Design review of a minibinder against a Hymenobacter nuclear transport factor 2 family protein

The target is a nuclear transport factor 2 family protein from Hymenobacter, or possibly one domain of it.

Target sequence: MTDAATLVRNYLTLLETCDPNPARYSDLLHPEVAESEYAYQLTQPERHGVQLAAQAFSLEHLHTCANDTVVVEARWWGEVGADAASFTRGQQLTAHFCMVFELHDGKIYRQRQYDC

Starting binder sequence: SDIVYYSDLGPERPYTINLFLFEADNGNRYVSIEVRLYEDGEPLVLAQVVFPLKAPGSDEEPKTDEEIQEIIDEVEEALEAGDYDRVREILSQ

The predicted pose of the binder on its target:
């Protein structure tokens, strides 16, 4: 069984590919998530309506915590993939946040994110 | 104002109001407000909008944290009332 830290790193690496196919995440997501509409929200190359052509995470800290929790502090970079109201294709976006992953049965079940 | 820019993705909720705070290469900061609804027969993403945020000392037409909180409060009130058309109106551009 893949340890929690490796699983979360693999998930973020898959997100960086910007491949929208949820089937690529089936080994990382809990079945209740993978078999539901929640899979879409965790796998798309999109951040809250901003379509992405590319994205990358720089993991500043990653901690495996009690109760099957993984906490990741990351800087994020994204490139806009399609024109939108306030954005032009090719525009560069950045963010800094803490992600808290809850795992059930060794798979990702819930993601919370706090931006700063 | 102590608004928390927060998102919560996973099962077992009737809805979520998800925020994402980011910066573009023009130096402006933005917030995305996304409402997800987990009701049969409704789209997963009910509504979504991106607003520029007012920087301290800026005269731009962006929104302040207080204005964002007011929008969130109105969206939450509409969601509690089951008024999904109102949510779409609040977040429409």

All structures and outcomes described here are a model's predictions, plausible but not verified by measurement.

The first design makes the binder substitutions Tyr6Met and Gly10Asp. Tyr6, in the first strand, lies against target Arg112 and Tyr114, while Gly10, in the following loop, grazes target Tyr109 and Arg110. Computed binding goes down sharply. Asp10 forms a salt bridge with target Arg110, but Met6 finds no lasting partner, and the backbone hydrogen bonds from binder Tyr5 and Ser7 to the target disappear. The aromatic ring may help hold this strand in place.

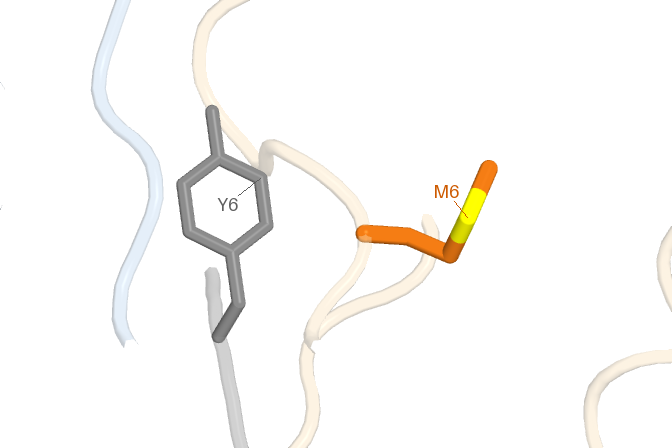
Tyr6Met, with the old binder laid onto the new pose, the old side chain gray and the new orange; target residues, otherwise blue, are too distant to be drawn. These views use one predicted model apiece and draw its polar contacts as dashes; only those that persist from model to model count as bonds in the text.

Tyr38Asn and Gln48Asn change a binder tyrosine with no stable contact and a glutamine that rests on target His48. The design underperforms in silico. Binder Asn38 hydrogen-bonds to the target's own Tyr38, and Asn48 still meets the histidine, so the new contacts do not explain the loss.

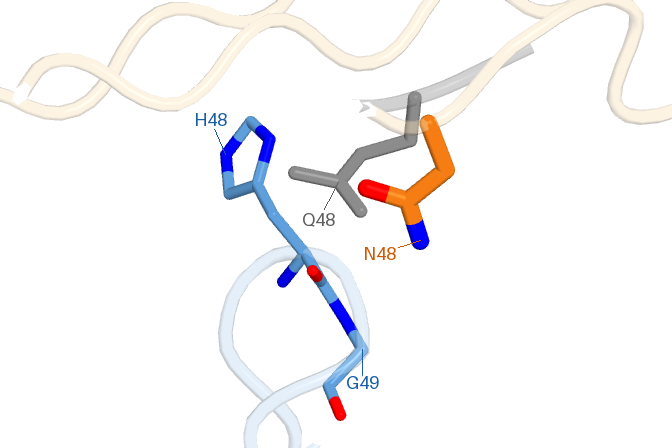
Gln48Asn beside target His48 and Gly49.

Ser7Leu comes with Arg36Asp. Ser7 pairs through its backbone with target Gln113, and Arg36, in the third strand, leans on target Gln41. The result is a predicted loss. Leu7 keeps the pairing and Asp36 hydrogen-bonds to the same Gln41. Replacing a long, positive side chain with a short acid may be the cost, though the leucine could contribute.

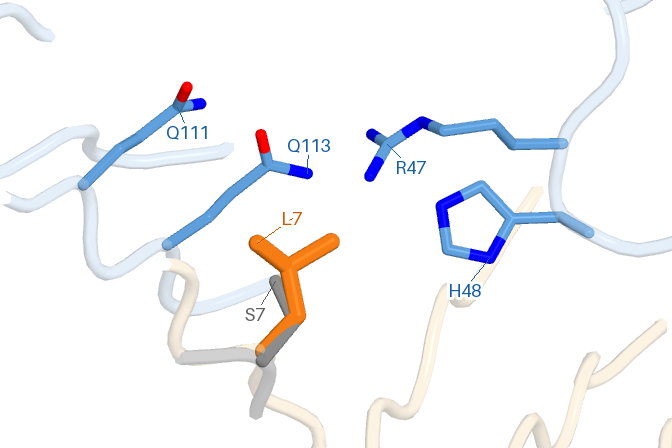
Ser7Leu with target Arg47, His48, Gln111 and Gln113.

The next design combines Leu9Ala and Asp25Glu. Leu9 touches target Gln41 and pairs with the backbone of target Gln111, while the loop residue Asp25 hydrogen-bonds to target Gln91 and Gln92. These substitutions are expected to hurt. Both retain their backbone pairing, but Glu25 loses the aspartate's side-chain hydrogen bonds, probably because the extra carbon misplaces the acid. Alanine also offers less surface to bury.

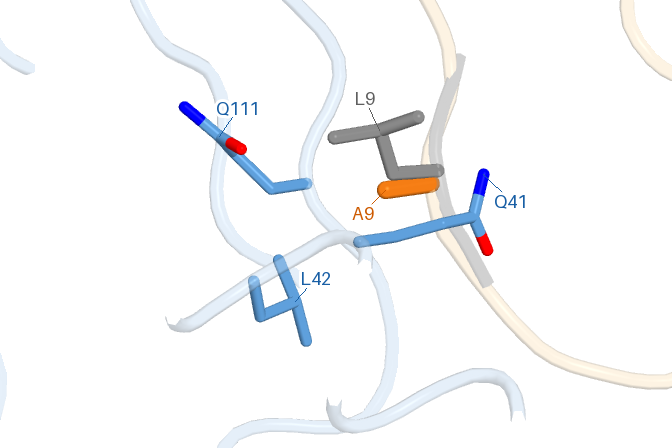
Leu9Ala near target Gln41, Leu42 and Gln111.

Leu21Ile alters a second-strand residue that lies against target Asp115 and bonds to it through the backbone, and Arg36Glu replaces the arginine beside target Gln41. The design is far inferior by the score. Ile21 keeps its contacts and Glu36 gains a salt bridge to target Arg47, but binder Tyr5 and Tyr6 lose packing on target Asp115 and Arg112, respectively. A loosened first strand may outweigh the new charge pair.

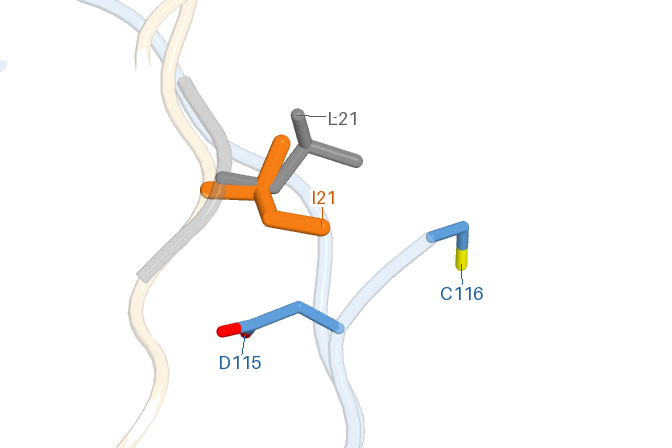
Leu21Ile with target Asp115 and Cys116.

Ser7Gln and Phe22Val change the serine paired with target Gln113 and the ring that sits against target Phe87 and Leu93. A large predicted loss follows. Gln7 adds a hydrogen bond to target His48, while binder Asp25 loses its bond to target Gln91. Val22 reaches the same hydrophobic partners as before but probably covers them less fully.

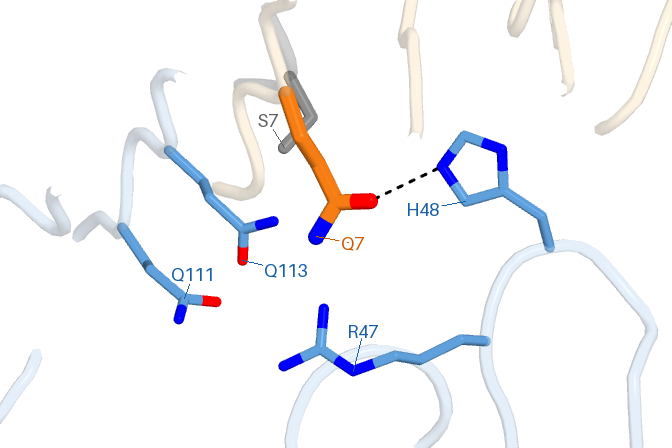
Ser7Gln among target Arg47, His48, Gln111 and Gln113.

Glu23Arg is paired with Arg36Gln. Glu23 meets target Thr94 backbone to backbone, and Arg36 contacts target Gln41. Computed binding goes down. Both contacts survive, leaving the cause unclear. Designs with aspartate, glutamate and glutamine at position 36 all fall behind, which suggests a preference for arginine, although each carries another substitution.

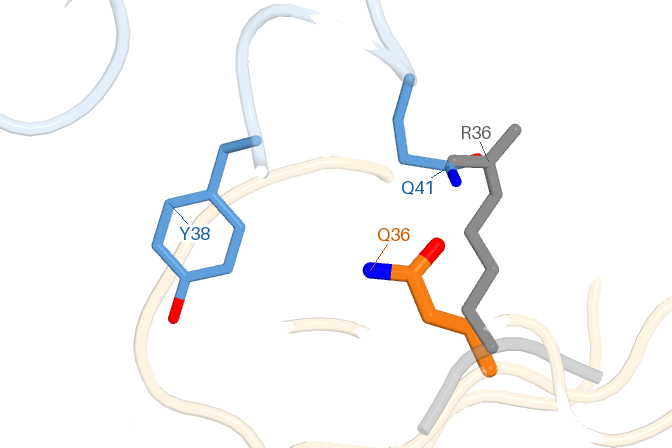
Arg36Gln beside target Tyr38 and Gln41.

Gly10Arg and Glu34Lys put positive charges at the glycine near target Arg110 and at a third-strand position with no persistent contact. This design underperforms badly in silico. Lys34 makes a salt bridge with target Glu46, but Arg10 sits against target Arg110, where repulsion is likely. Since the Asp10 design also fares poorly, the loop may need glycine's small size or flexibility.

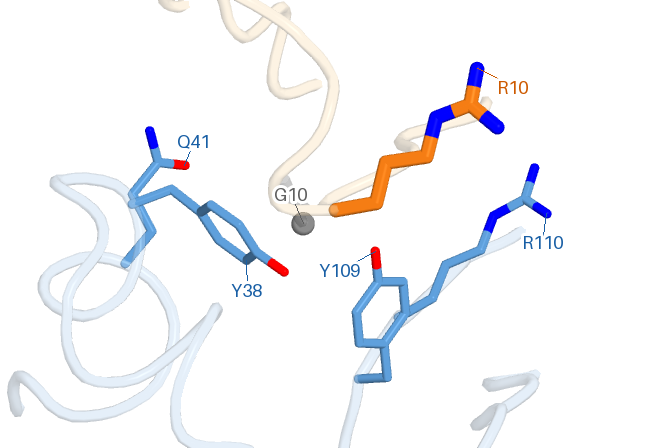
Gly10Arg with target Tyr38, Gln41, Tyr109 and Arg110.

Leu9Asn and Val50Ile replace the leucine against target Gln41 and a fourth-strand valine against target Phe87. The pair is expected to hurt. Existing contacts persist, and Asn9 adds a hydrogen bond to target Gln111. That bond may not repay the cost of stripping water from an amide beside target Leu42, or the larger Ile50 may fit less well.

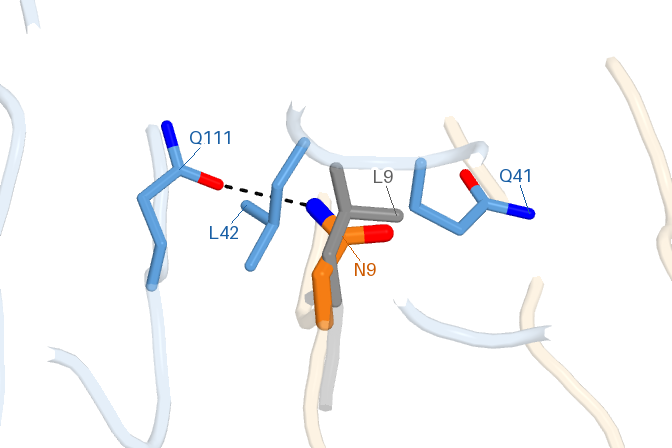
Leu9Asn near target Gln41, Leu42 and Gln111.

Phe20Tyr and Glu42Val come next. Phe20 nestles among target His48, Trp76, Ala95 and Phe97, whereas Glu42 has no regular partner. The design outperforms the starting binder in silico and becomes the parent sequence, carrying both substitutions forward. Tyr20 retains only the histidine contact, Val42 lies against target Glu37, and binder Phe22 now also reaches target His48. Removing an acid near target Glu37 may relieve repulsion, but the two substitutions cannot be judged separately.

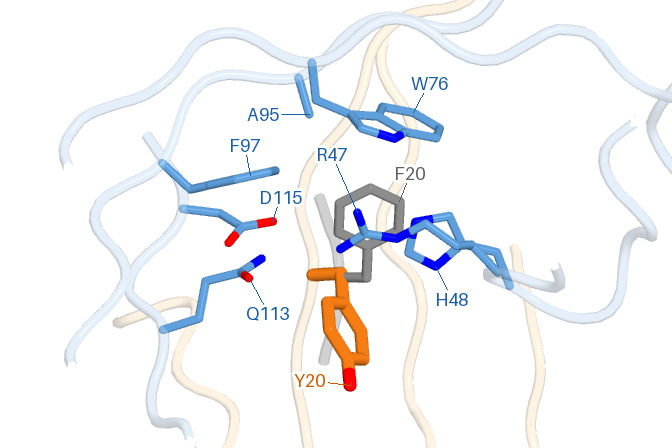
Phe20Tyr with target Arg47, His48, Trp76, Ala95, Phe97, Gln113 and Asp115.

On this parent sequence, Arg13Glu and Asn26Gln alter two loop residues. Arg13 sits near the like charge of target Arg110, and Asn26 brushes target Gln91. Computed binding drops steeply. The binder shifts, neither new residue holds a contact, and its Asp25 loses backbone pairing with target Gln92. The charge reversal yields no salt bridge, and either change may disturb a loop that positions the binder.

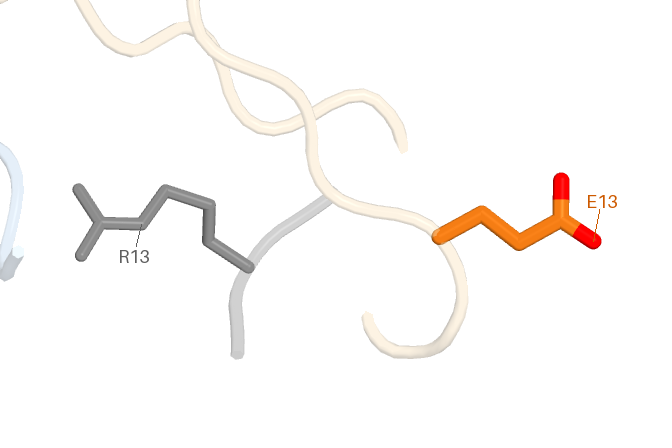
Arg13Glu, with the old binder laid onto the new pose and no target residue near enough to draw.

Tyr6Pro and Leu9Tyr replace the ring against target Arg112 and Tyr114 and the leucine that now rests on target Leu42. The predicted loss is large. Tyr9 keeps its backbone pairing, but Pro6 lacks the contact with target Arg112. Proline generally suits strands poorly, and as with methionine, the missing ring is a plausible cause.

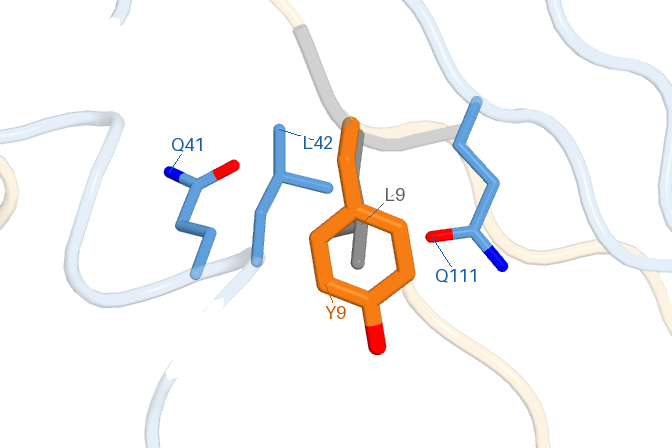
Leu9Tyr, made alongside Tyr6Pro, with target Gln41, Leu42 and Gln111.

Leu9Tyr appears again, changing the leucine on target Leu42, this time with Glu12Arg at a loop position without a stable contact. Computed binding is essentially unchanged, and the parent sequence stays. Tyr9 touches target Gln41, Leu42 and Gln111, while Arg12 forms a salt bridge to target Glu32 and a hydrogen bond to target Tyr109. This points to Pro6 as the previous design's main problem, unless Arg12 is masking a cost of Tyr9.

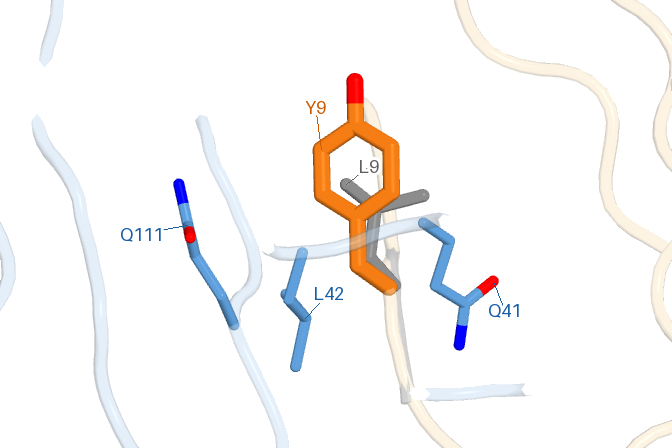
Leu9Tyr, made alongside Glu12Arg, with target Gln41, Leu42 and Gln111.

Leu9Phe and Asp25Phe exchange that same leucine and the aspartate bonded to target Gln91 and Gln92 for aromatic rings. The design is inferior by the score. Phe9 makes contacts much like those of Tyr9, but Phe25 keeps only its backbone pairing, and binder Ser32 lets go of target His48. As with Glu25, losing the aspartate's hydrogen bonds is a likely reason.

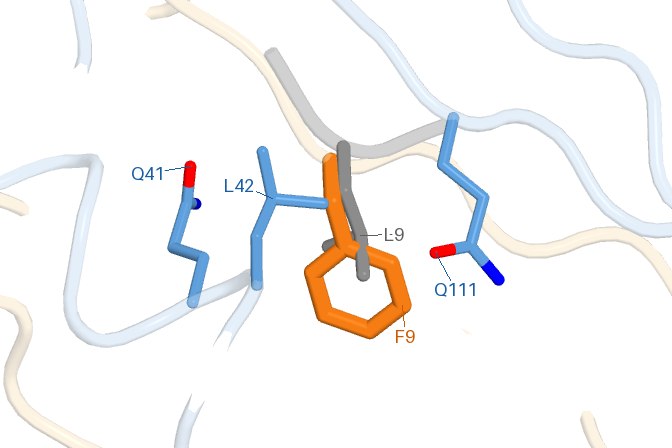
Leu9Phe beside target Gln41, Leu42 and Gln111.

Asp8Lys is combined with Ala24Val. Asp8 forms a salt bridge with target Arg110 and lies against target Arg112, and Ala24 just reaches target Phe87, Gln91, Gln92 and Leu93. The substitutions are expected to hurt greatly. The model cannot place the binder reliably, so new contacts cannot be read. Lysine would plausibly be repelled by the arginines, and valine could crowd the second strand.

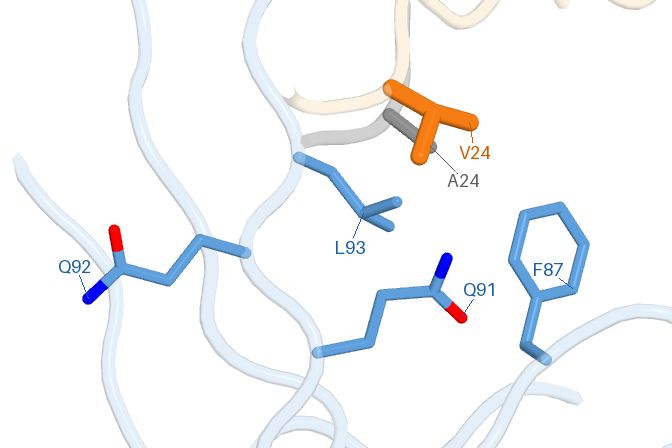
Ala24Val with target Phe87, Gln91, Gln92 and Leu93.

Ser7Asn and Glu60Asp change the serine paired with target Gln113 and a loop glutamate with no consistent target contact. The design is about level with the parent sequence in silico and is not carried forward. Asn7 keeps the backbone bond and adds packing on that glutamine, while Asp60 remains unengaged. Position 7 seems to contribute mainly through its backbone.

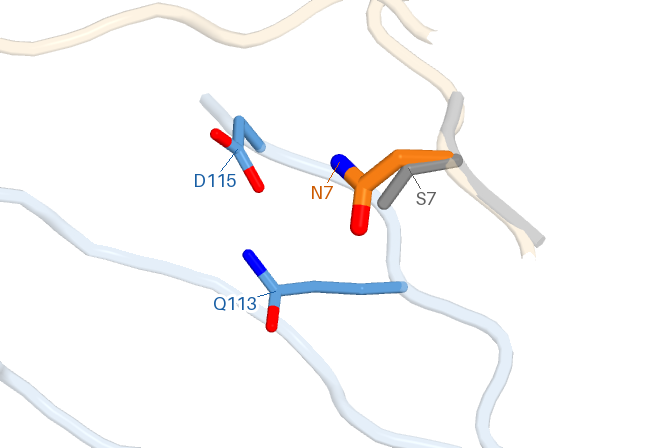
Ser7Asn near target Gln113 and Asp115.

Glu12Gly and Pro43Leu replace an unpartnered loop glutamate and a fourth-strand proline that rests on target Glu37 and Tyr38. Computed binding goes up, and both substitutions join the parent sequence. Leu43 makes a backbone hydrogen bond to target Glu37, while Gly12 only skims target Tyr38. Nearby, binder Pro11 settles against that tyrosine, and binder Gly10 moves its hydrogen bond from it to target Gln41. The gain could come from a backbone NH that proline lacks, from a more pliable loop, or from both.

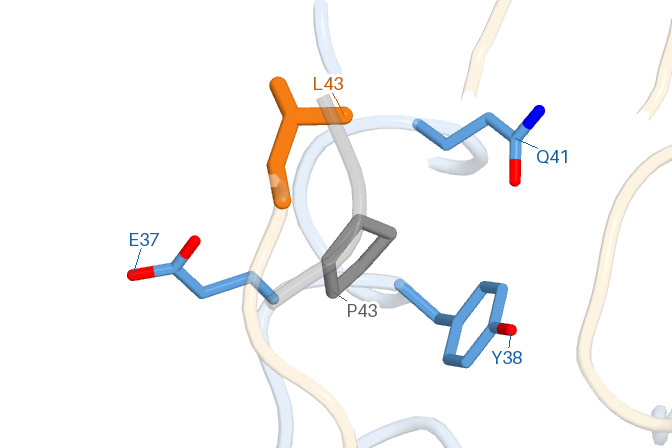
Pro43Leu with target Glu37, Tyr38 and Gln41.

Leu21Asn and Ala24Glu both alter the second strand. Leu21 bonds through its backbone to target Asp115 and touches target Cys116, and Ala24 lies at the edge of the patch around target Phe87 and Leu93. The design underperforms the parent sequence by a wide margin in silico. The binder adopts a different pose, with Asn21 disengaged and Glu24 only grazing target Glu35. Polar groups may be unwelcome on this strand, and the Val24 result also fits a need for a small residue there.

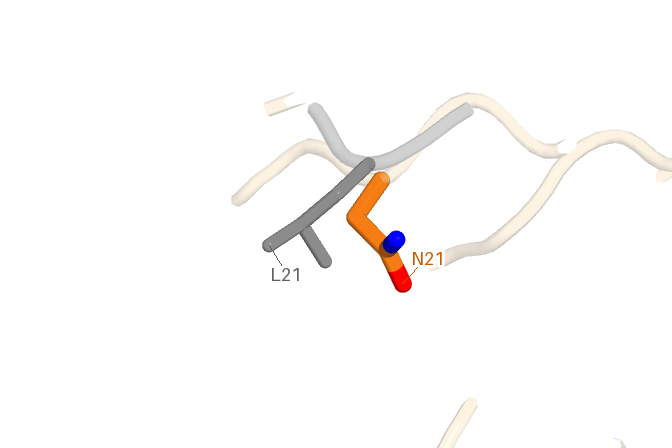
Leu21Asn, with the old binder laid onto the new pose and no target residue close enough to show.

The best design overall carries Glu12Gly, Phe20Tyr, Glu42Val and Pro43Leu. It is far superior to the starting binder by the score, and its interface is predicted with confidence.

Final binder sequence: SDIVYYSDLGPGRPYTINLYLFEADNGNRYVSIEVRLYEDGVLLVLAQVVFPLKAPGSDEEPKTDEEIQEIIDEVEEALEAGDYDRVREILSQ

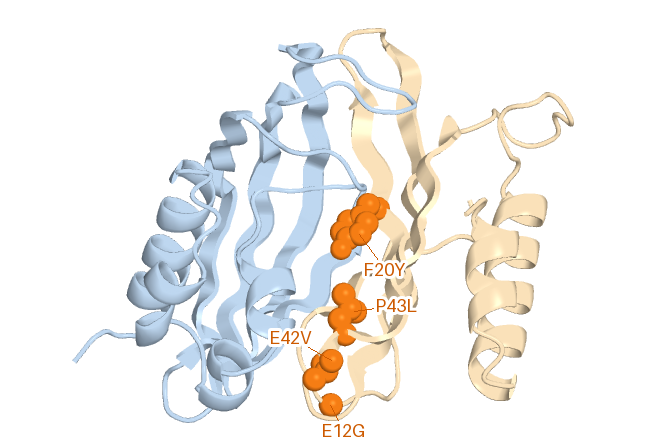
The whole final complex, with the target pale blue, the binder pale orange and the side chains that differ from the start as orange spheres.

The predictions favor a binder that pairs backbone to backbone with two stretches of the target: binder residues 5, 7 and 9 with target Asp115, Gln113 and Gln111, and binder residues 23 and 25 with target Thr94 and Gln92. Side-chain preferences are inferences, because every substitution comes with another. Along the first stretch, the favored binder has an aromatic Tyr6 against target Arg112 and Tyr114, an acidic Asp8 facing target Arg110, leucine or perhaps tyrosine at 9, and glycine at 10. Along the second, it has hydrophobic Leu21, a large Phe22 over target Phe87 and Leu93, a small Ala24 and a short, hydrogen-bonding Asp25. It also retains Arg13 and Arg36.

Both predicted gains add a contact with target Glu37, through binder Val42 and then the backbone of Leu43, though Tyr20 and Gly12 may share the credit. The predictions argue against removing the ring at binder position 6, placing positive charge at 8 or 10, shrinking 22, or enlarging 24 or 25. They give little reward for an added salt bridge or hydrogen bond when the existing strand contacts weaken.